A histidine, set among acidic side chains on a face of β-strands, marked the binding site on this DUF6438 domain-containing protein from Sphingobium.

Target sequence: MSYMKISVLRLKLLTGFLVAGLGVSNVAAAKEQRPHPALSVSFGPCFGFCPVYDVKIEADGTVLFHGERHTAVLGDRRVRKTPATYRRVLRSLASFRPANGTKANTQCLNQATDHAQVKIIWKNANGRETVLEHDRGCLSPTNTRLNAAVDQLPELLGVAEYAKQTQRPGVSRG

Starting nanobody (VHH): EVQLVESGGGLVQAGGSLRLSCVASGITIDFYRQAWYRQPPGNERDWVATIFNRGTEYADSVKGRFTVSRDNAKNTLYLQMNSLEPEDTATYYCWDHADGIWGQGTLVTVSS

Folding the sequences together gives this model.
């Protein structure tokens, strides 16, 4: 609740650095908003029951999970990790990171069909984004290593149980 | 700073149509995956539709009646809702994966 209202409606209270002057809503200093360094990973749809979810780790170790579909947890969850976890995740992906401030797609020499896409966003302290889009079906030795690194992320980020696939047999949600 | 603002909700009779908009502002972002959700009164938020770089997907309950689209030049996500039913009554929210944020919601009320 507070995040959504803070990011949209509560900007009236949070976008001001200082409420200068008098007035009924003299919140003297709206909380100063600065971009936080973060890493975001979005696990997109496939043709099937792939878990569809987003996860973000901020530099202070705060992890935000959003389960869209085919995950054991649907909706938002917060997990507390550490700044060391954040740095470990950055190191695990460092060799795949594009040039600072750019957007790239992984090279696709051989594409197996019907695989999920993953998008990775590195956000700097100044809000600059570096983006990698990756089709998990684009096979190569480098992309195999990237797939392996991405597969480890749910466990490293403490969201593996939330992201666990829900499907047949025994899946009650279809 | 990125903001999401939904609009276009209102009261409509069953069988009617509405078009919802979600305007993203603050920065131009790469729309990889955006989604519409709805929260019926007294219930949890439910997924409605997703648009991503390879297509669109819909919840079974809205498939064939709702269409999600977007206009990247306007940083706007749309939900066209046709053949509305009373069960579609809910507050509708957009979601943007890049910043992990929700809009404030727009209420749709479908009267029988």
């Amino acid at each position: 609740m507070s995040y959504m209202k803070i990011s949209v409606l509560r900007l009236k209270l949070l976008t001001g650095f200082l409420v200068a002057g008098l007035g009924v809503s003299n919140v003297a200093a709206a909380k100063e908003q600065r971009p936080h360094p973060a890493l975001s990973v979005s696990f997109g749809p496939c043709f099937g029951f792939c878990p569809v979810y987003d996860v973000k780790i901020e530099a202070d170790g705060t992890v935000l999970f959003h389960g869209e579909r085919h995950t054991a947890v649907l909706g938002d969850r917060r997990v507390r990790k550490t700044p060391a976890t954040y740095r470990r995740v950055l190191r695990s992906l460092a060799s795949f990171r594009p040039a600072n401030g750019t957007k790239a797609n992984t090279q696709c020499l051989n594409q197996a069909t019907d695989h999920a896409q993953v998008k990775i966003i590195w956000k700097n302290a100044n809000g600059r984004e570096t983006v990698l889009e990756h089709d998990r079906g684009c096979l190569s030795p480098t992309n195999t290593r990237l797939n392996a690194a991405v597969d480890q992320l749910p466990e490293l980020l403490g969201v593996a149980e939330y992201a666990k696939q829900t499907q047949r047999p025994g899946v009650s949600r279809g | 700073e990125v903001q999401l603002v939904e609009s276009g909700g209102g009261l409509v009779q069953a069988g009617g149509s509405l078009r919802l908009s979600c305007v993203a502002s603050g920065i131009t972002i790469d729309f990889y995956r955006q989604a519409w959700y709805r929260q019926p009164p007294g219930n949890e938020r439910d997924w409605v539709a997703t648009i991503f770089n390879r297509g669109t997907e819909y919840a079974d309950s809205v498939k064939g009646r709702f269409t999600v689209s977007r206009d990247n030049a306007k940083n706007t996500l749309y939900l066209q809702m046709n053949s509305l039913e009373p069960e579609d009554t809910a507050t509708y929210y957009c979601w943007d994966h890049a910043d992990g944020i929700w809009g404030q919601g727009t209420l749709v009320t479908v009267s029988s």

That histidine, target His66, met the binder's Tyr37, Trp95 and Trp102 in the starting design. All structures and outcomes here were computed, and none was checked by experiment. Each trial was compared with the reference, the best design so far. Edited residues belong to the binder and their partners to the target, numbered sequentially along each chain.

## Trial 1: Positions 32 and 53

Histidine went in place of Tyr32, which lay against Ser42, Gln117 and Lys119, and tryptophan in place of Asn53. Both original residues hydrogen-bonded to Gln117. Predicted affinity was far lower, and no reliable pose emerged. Disturbing two bonds to one glutamine may have loosened this patch.

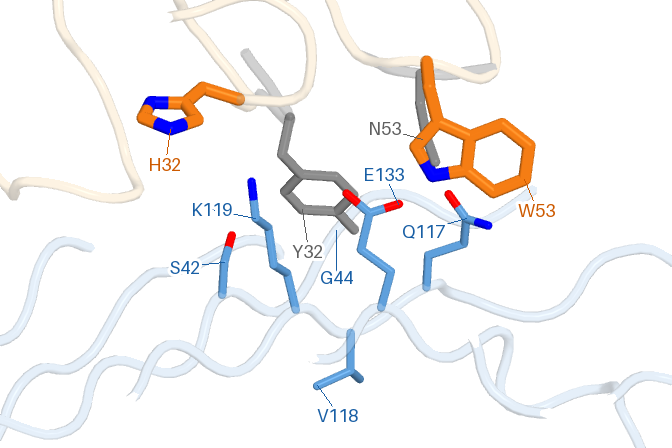
Histidine in place of Tyr32 and tryptophan in place of Asn53, overlaid on the reference pose, with old side chains gray, new ones orange and target residues, including Gln117 and Lys119, blue. Throughout, dashed lines are the polar contacts of just the one model drawn; only those that persist from model to model count as bonds in the text.

## Trial 2: Positions 57 and 99

Lysine in place of Glu57 and tyrosine in place of Asp99 changed residues salt-bridged to Arg69 and Lys123, respectively. The variant scored far below the reference, its placement uncertain. Lysine facing arginine plausibly turned attraction into repulsion.

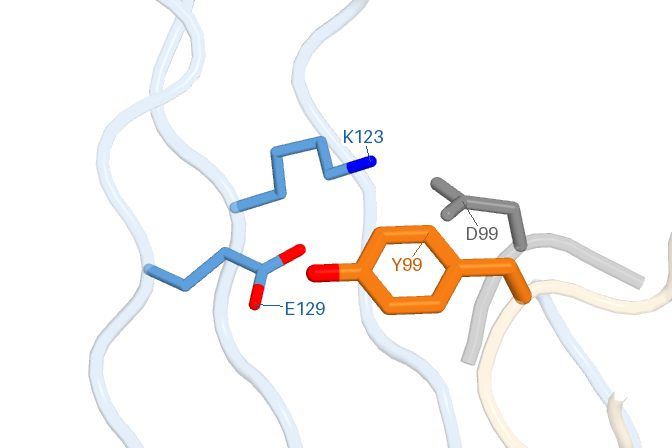
Tyrosine in place of Asp99, overlaid on the reference pose near target Lys123 and Glu129.

## Trial 3: Positions 32, 53 and 95

Histidine in place of Tyr32 and isoleucine in place of Asn53 again altered Gln117's partners. Glutamate went in place of Trp95, which touched Asp54 and His66. Binding was predicted to be much weaker, with no dependable pose. An acid beside target Asp54 may have added repulsion.

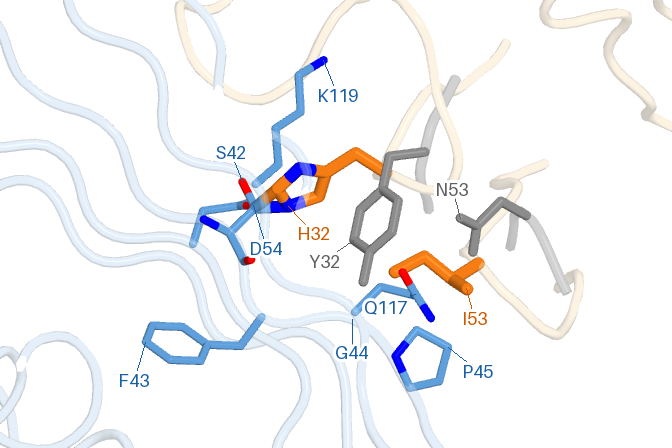
Histidine in place of Tyr32 and isoleucine in place of Asn53, near target Ser42 and Gln117.

## Trial 4: Positions 53, 54 and 99

This trial put serine in place of Asn53, glutamine in place of Arg54 and tyrosine in place of Asp99, whose respective partners included Gln117, Asp135 and Lys123. It scored far below the reference and could not be placed reliably, perhaps because two salt bridges were removed together.

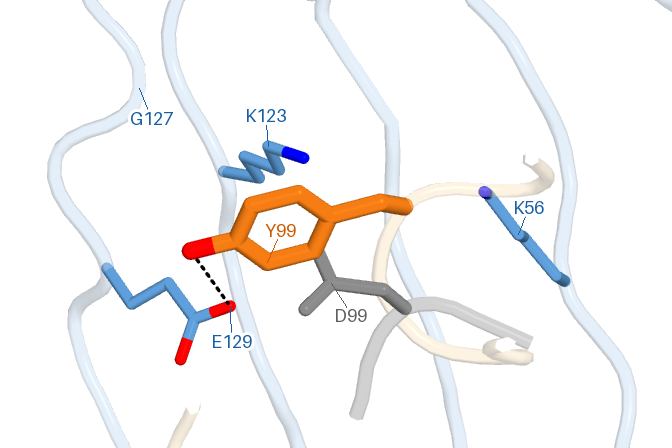
Tyrosine in place of Asp99, near target Lys56 and Lys123.

## Trial 5: Positions 52, 97 and 98

Asparagine went in place of Phe52, which rested on Pro45; tyrosine in place of His97, against Ser42 and Lys119; and isoleucine in place of Ala98, which grazed Ser40 and Ile121. Predicted affinity was much lower and the pose unresolved. Losing the ring against proline, a favorable nonpolar pairing, possibly contributed.

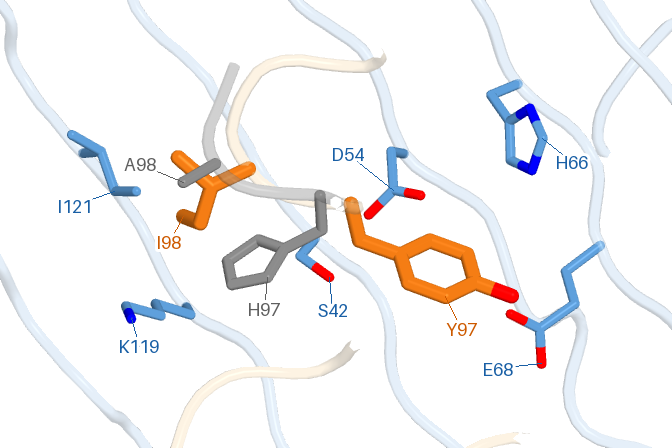
Tyrosine in place of His97 and isoleucine in place of Ala98, overlaid on the reference pose near target Ser42 and Ile121.

## Trial 6: Positions 32 and 99

Glutamate in place of Tyr32 and glycine in place of Asp99 changed partners of Gln117 and Lys123. The variant was predicted to bind far more weakly, without a trustworthy pose. Giving up both aromatic packing and a salt bridge was a likely cause.

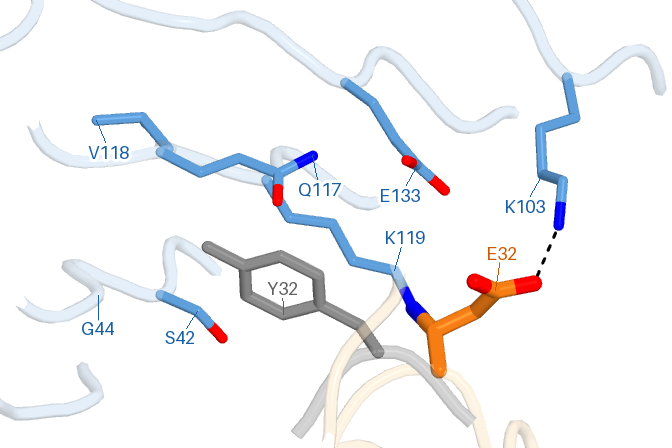
Glutamate in place of Tyr32, near target Gln117 and Lys119.

## Trial 7: Positions 53 and 57

Aspartate went in place of Asn53, bonded to Gln117, and serine in place of Glu57, which touched Pro45 and Arg69. Predicted affinity was lower. The binder docked differently, its Asp53 pairing with Lys123 and its Ser57 bonding to His66, so neither edit could be judged locally.

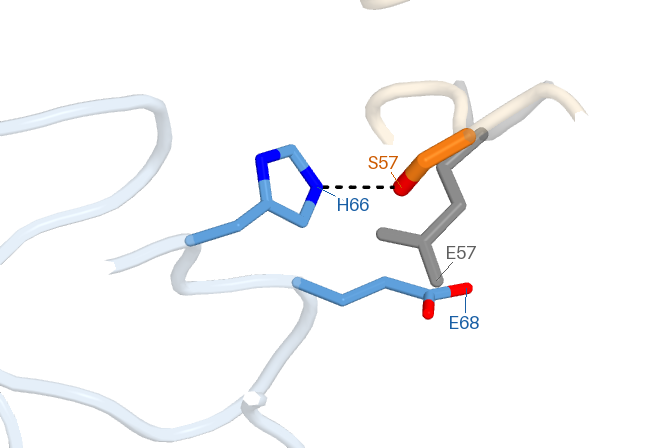
Serine in place of Glu57 near target His66 and Glu68, with the old binder overlaid on the new pose.

## Trial 8: Positions 57, 95 and 100

Serine in place of Glu57, Arg69's partner, came with arginine in place of Trp95, which met Asp54 and His66, and isoleucine in place of Gly100, which had no lasting contact. The variant scored far above the reference and replaced it, carrying all three edits forward.

In a shifted pose, Ile100 lay against Leu64 and Asp76, Arg95 bonded to His66 and paired with Asp76, and Ser57 only brushed Pro45 and Arg69. Binder Phe31 gained contacts with Lys103, Lys119 and Glu129, while binder Asp30 left the like-charged Glu133 but lost its Lys119 salt bridge. Covering hydrophobic Leu64 plausibly helped, though no edit was isolated.

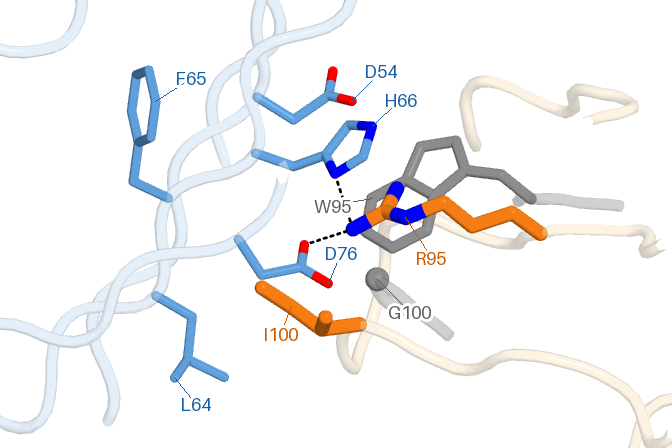
Arginine in place of Trp95 and isoleucine in place of Gly100, near target Leu64, His66 and Asp76.

## Trial 9: Positions 28, 30 and 97

Asparagine went in place of Thr28, which skimmed Glu129; phenylalanine in place of Asp30, bonded to Lys103 and Lys119; and valine in place of His97, now against Asp54. Predicted affinity was far lower. The pose shifted and Val97 reached Asp54 and His66, but Phe30 merely grazed Lys119, and binder Tyr37 lost its His66 hydrogen bond. The missing polar bonds probably outweighed the added packing.

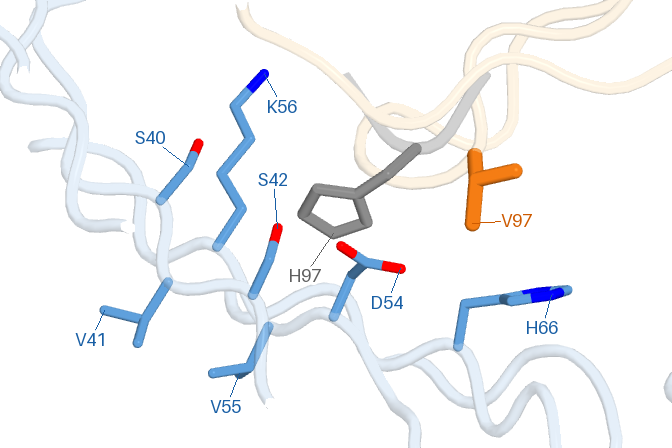
Valine in place of His97, near target Asp54 and His66.

## Trial 10: Positions 30 and 52

Proline in place of Asp30, Lys103's partner, accompanied valine in place of Phe52, which covered Ser42, Gly44, Pro45 and Lys119. The design scored far below the reference, with no credible pose. Proline could not keep the salt bridge, and valine was probably too small for that patch.

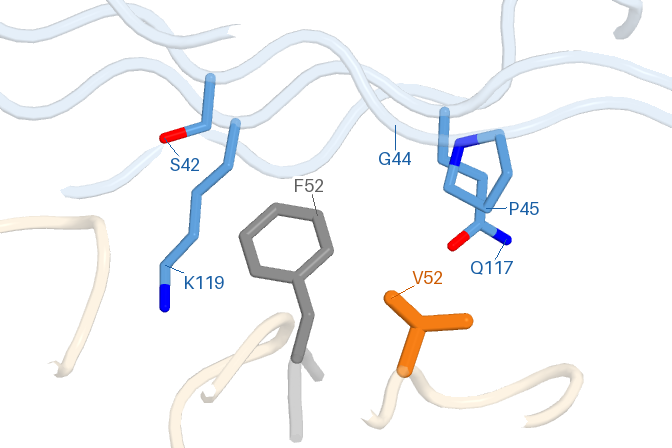
Valine in place of Phe52, near target Gly44 and Pro45.

## Trial 11: Positions 33, 52 and 98

Threonine went in place of Arg33, which held Asp54 and the backbone of Phe43 and Gly44; serine in place of Phe52, on Pro45; and isoleucine in place of Ala98, whose backbone bonded to Lys56. Predicted binding was much weaker. The pose moved and Ile98 met Asp54 and Lys56, but Thr33 scarcely reached the target and Ser52 lost steady contact, suggesting both were too short.

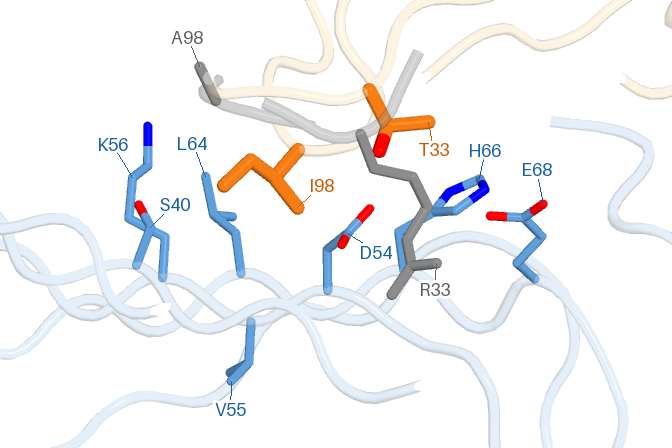
Threonine in place of Arg33 and isoleucine in place of Ala98, near target Asp54 and Lys56.

## Trial 12: Positions 30, 52 and 97

Glutamate in place of Asp30, proline in place of Phe52 and arginine in place of His97 changed partners of Lys103, Pro45 and Asp54, respectively. Predicted affinity was lower. Glu30 kept the salt bridge and Arg97 added one to Glu68, but as the pose shifted, Pro52 disengaged and binder Tyr37 left His66. The new charge pair apparently could not replace those aromatic contacts.

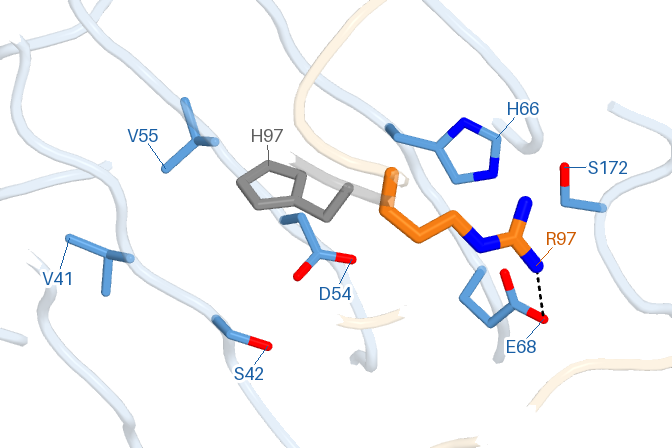
Arginine in place of His97, near target Asp54, His66 and Glu68.

## Trial 13: Positions 98 and 100

Tryptophan went in place of both Ala98, bonded to Lys56, and Ile100, against Leu64 and Asp76. The variant scored below the reference. Both rings made broad contact, yet the pose shifted, breaking bonds from binder Asp99 to Lys56 and binder Trp102 to Asp76. The added bulk may have displaced these neighbors.

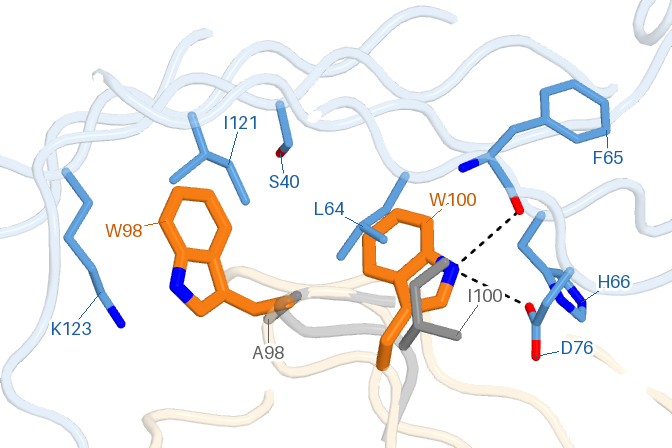
Tryptophan in place of Ala98 and Ile100, near target Leu64, His66 and Ile121.

## Trial 14: Positions 95 and 97

Tryptophan returned in place of Arg95, which held His66 and Asp76, with serine in place of His97, against Asp54. This design was predicted to bind more tightly and became the reference. Trp95 spanned Asp54 and His66, while Ser97 still touched Asp54. A small neighbor may have left room for the large ring, though the edits were not separated.

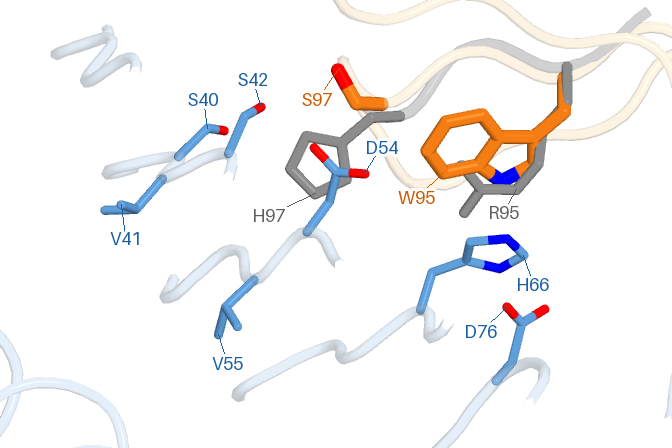
Tryptophan in place of Arg95 and serine in place of His97, near target Asp54 and His66.

## Trial 15: Positions 57 and 99

Aspartate went in place of Ser57, hydrogen-bonded to Arg69, and phenylalanine in place of Asp99, paired with Lys56. Predicted affinity was lower. Asp57 gained a salt bridge to Arg69, but Phe99 made only glancing contacts, and binder Arg33 lost its bonds to the Phe43 and Gly44 backbone. Those losses presumably exceeded the gain.

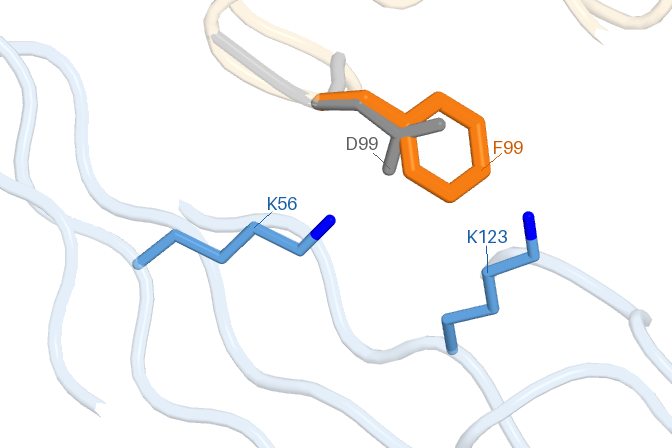
Phenylalanine in place of Asp99, near target Lys56 and Lys123.

## Trial 16: Positions 32 and 33

Serine went in place of Tyr32, now against Ile121 and Glu129, and proline in place of Arg33, which gripped Asp54 and the target backbone. The variant scored far below the reference and found no reliable placement. Proline lacked arginine's charge and hydrogen-bond donors and may also have distorted CDR1.

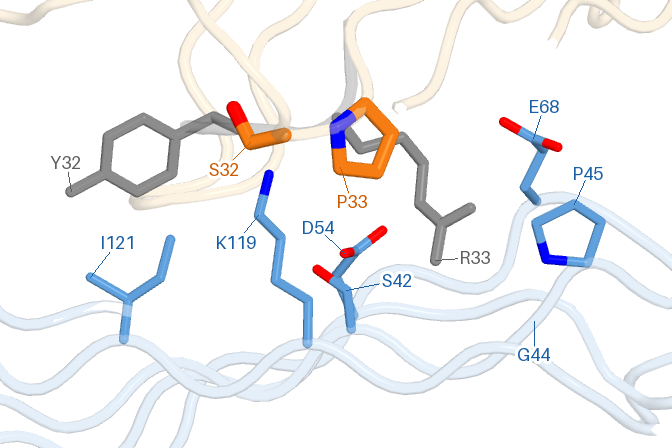
Serine in place of Tyr32 and proline in place of Arg33, overlaid on the reference pose near target Asp54 and Ile121.

## Trial 17: Positions 31, 57 and 100

Lysine went in place of Phe31, against Lys103, Glu129 and Val131; phenylalanine in place of Ser57, bonded to Arg69; and valine in place of Ile100, which covered Leu64, Phe65 and His66. Predicted affinity was essentially unchanged, and the reference stayed. Lys31 paired with Glu129, Phe57 met Pro45 and Val100 kept only Leu64, so gains and losses may have cancelled.

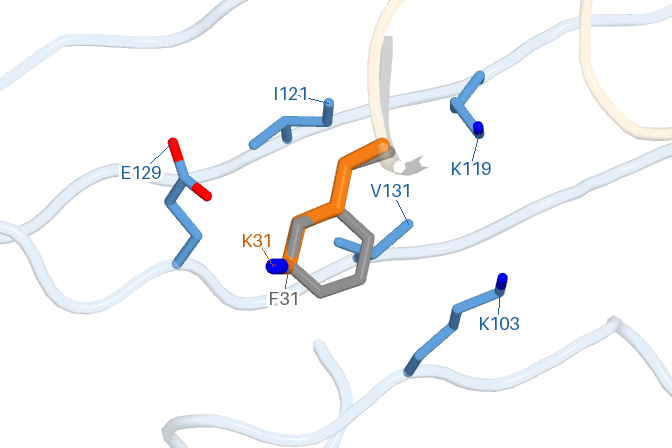
Lysine in place of Phe31, near target Lys103, Glu129 and Val131.

## What the target favored

The best design came from trial 14 and scored far above the start, with a confidently predicted interface. It carried serine in place of both Glu57 and His97, and isoleucine in place of Gly100.

Final sequence: EVQLVESGGGLVQAGGSLRLSCVASGITIDFYRQAWYRQPPGNERDWVATIFNRGTSYADSVKGRFTVSRDNAKNTLYLQMNSLEPEDTATYYCWDSADIIWGQGTLVTVSS

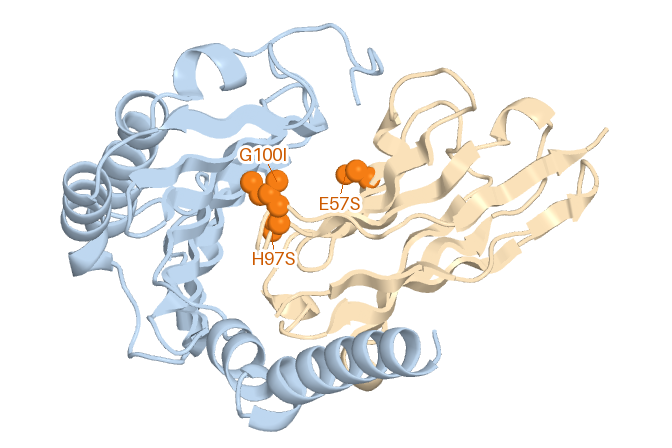
The final complex, with the target pale blue, the binder pale orange and side chains differing from the start as orange spheres.

Because edits always came in groups, preferences at single positions remained inferences. The predictions favored aromatic binder residues at 37, 95 and 102 around target His66, at 52 over Pro45, and at 32 against Ile121. They favored arginine at 33, holding target Asp54 and nearby backbone, and acids at 30 and 99, facing Lys103 and Lys56. A medium aliphatic side chain at 100 suited Leu64, and a small one at 97 suited the binder's own Trp95, while 31 and 57 appeared more tolerant. The predictions disfavored shrinking binder residues 32, 33 or 52, removing the acids at 30 or 99, setting like charges face to face, and crowding 98 and 100 with large rings.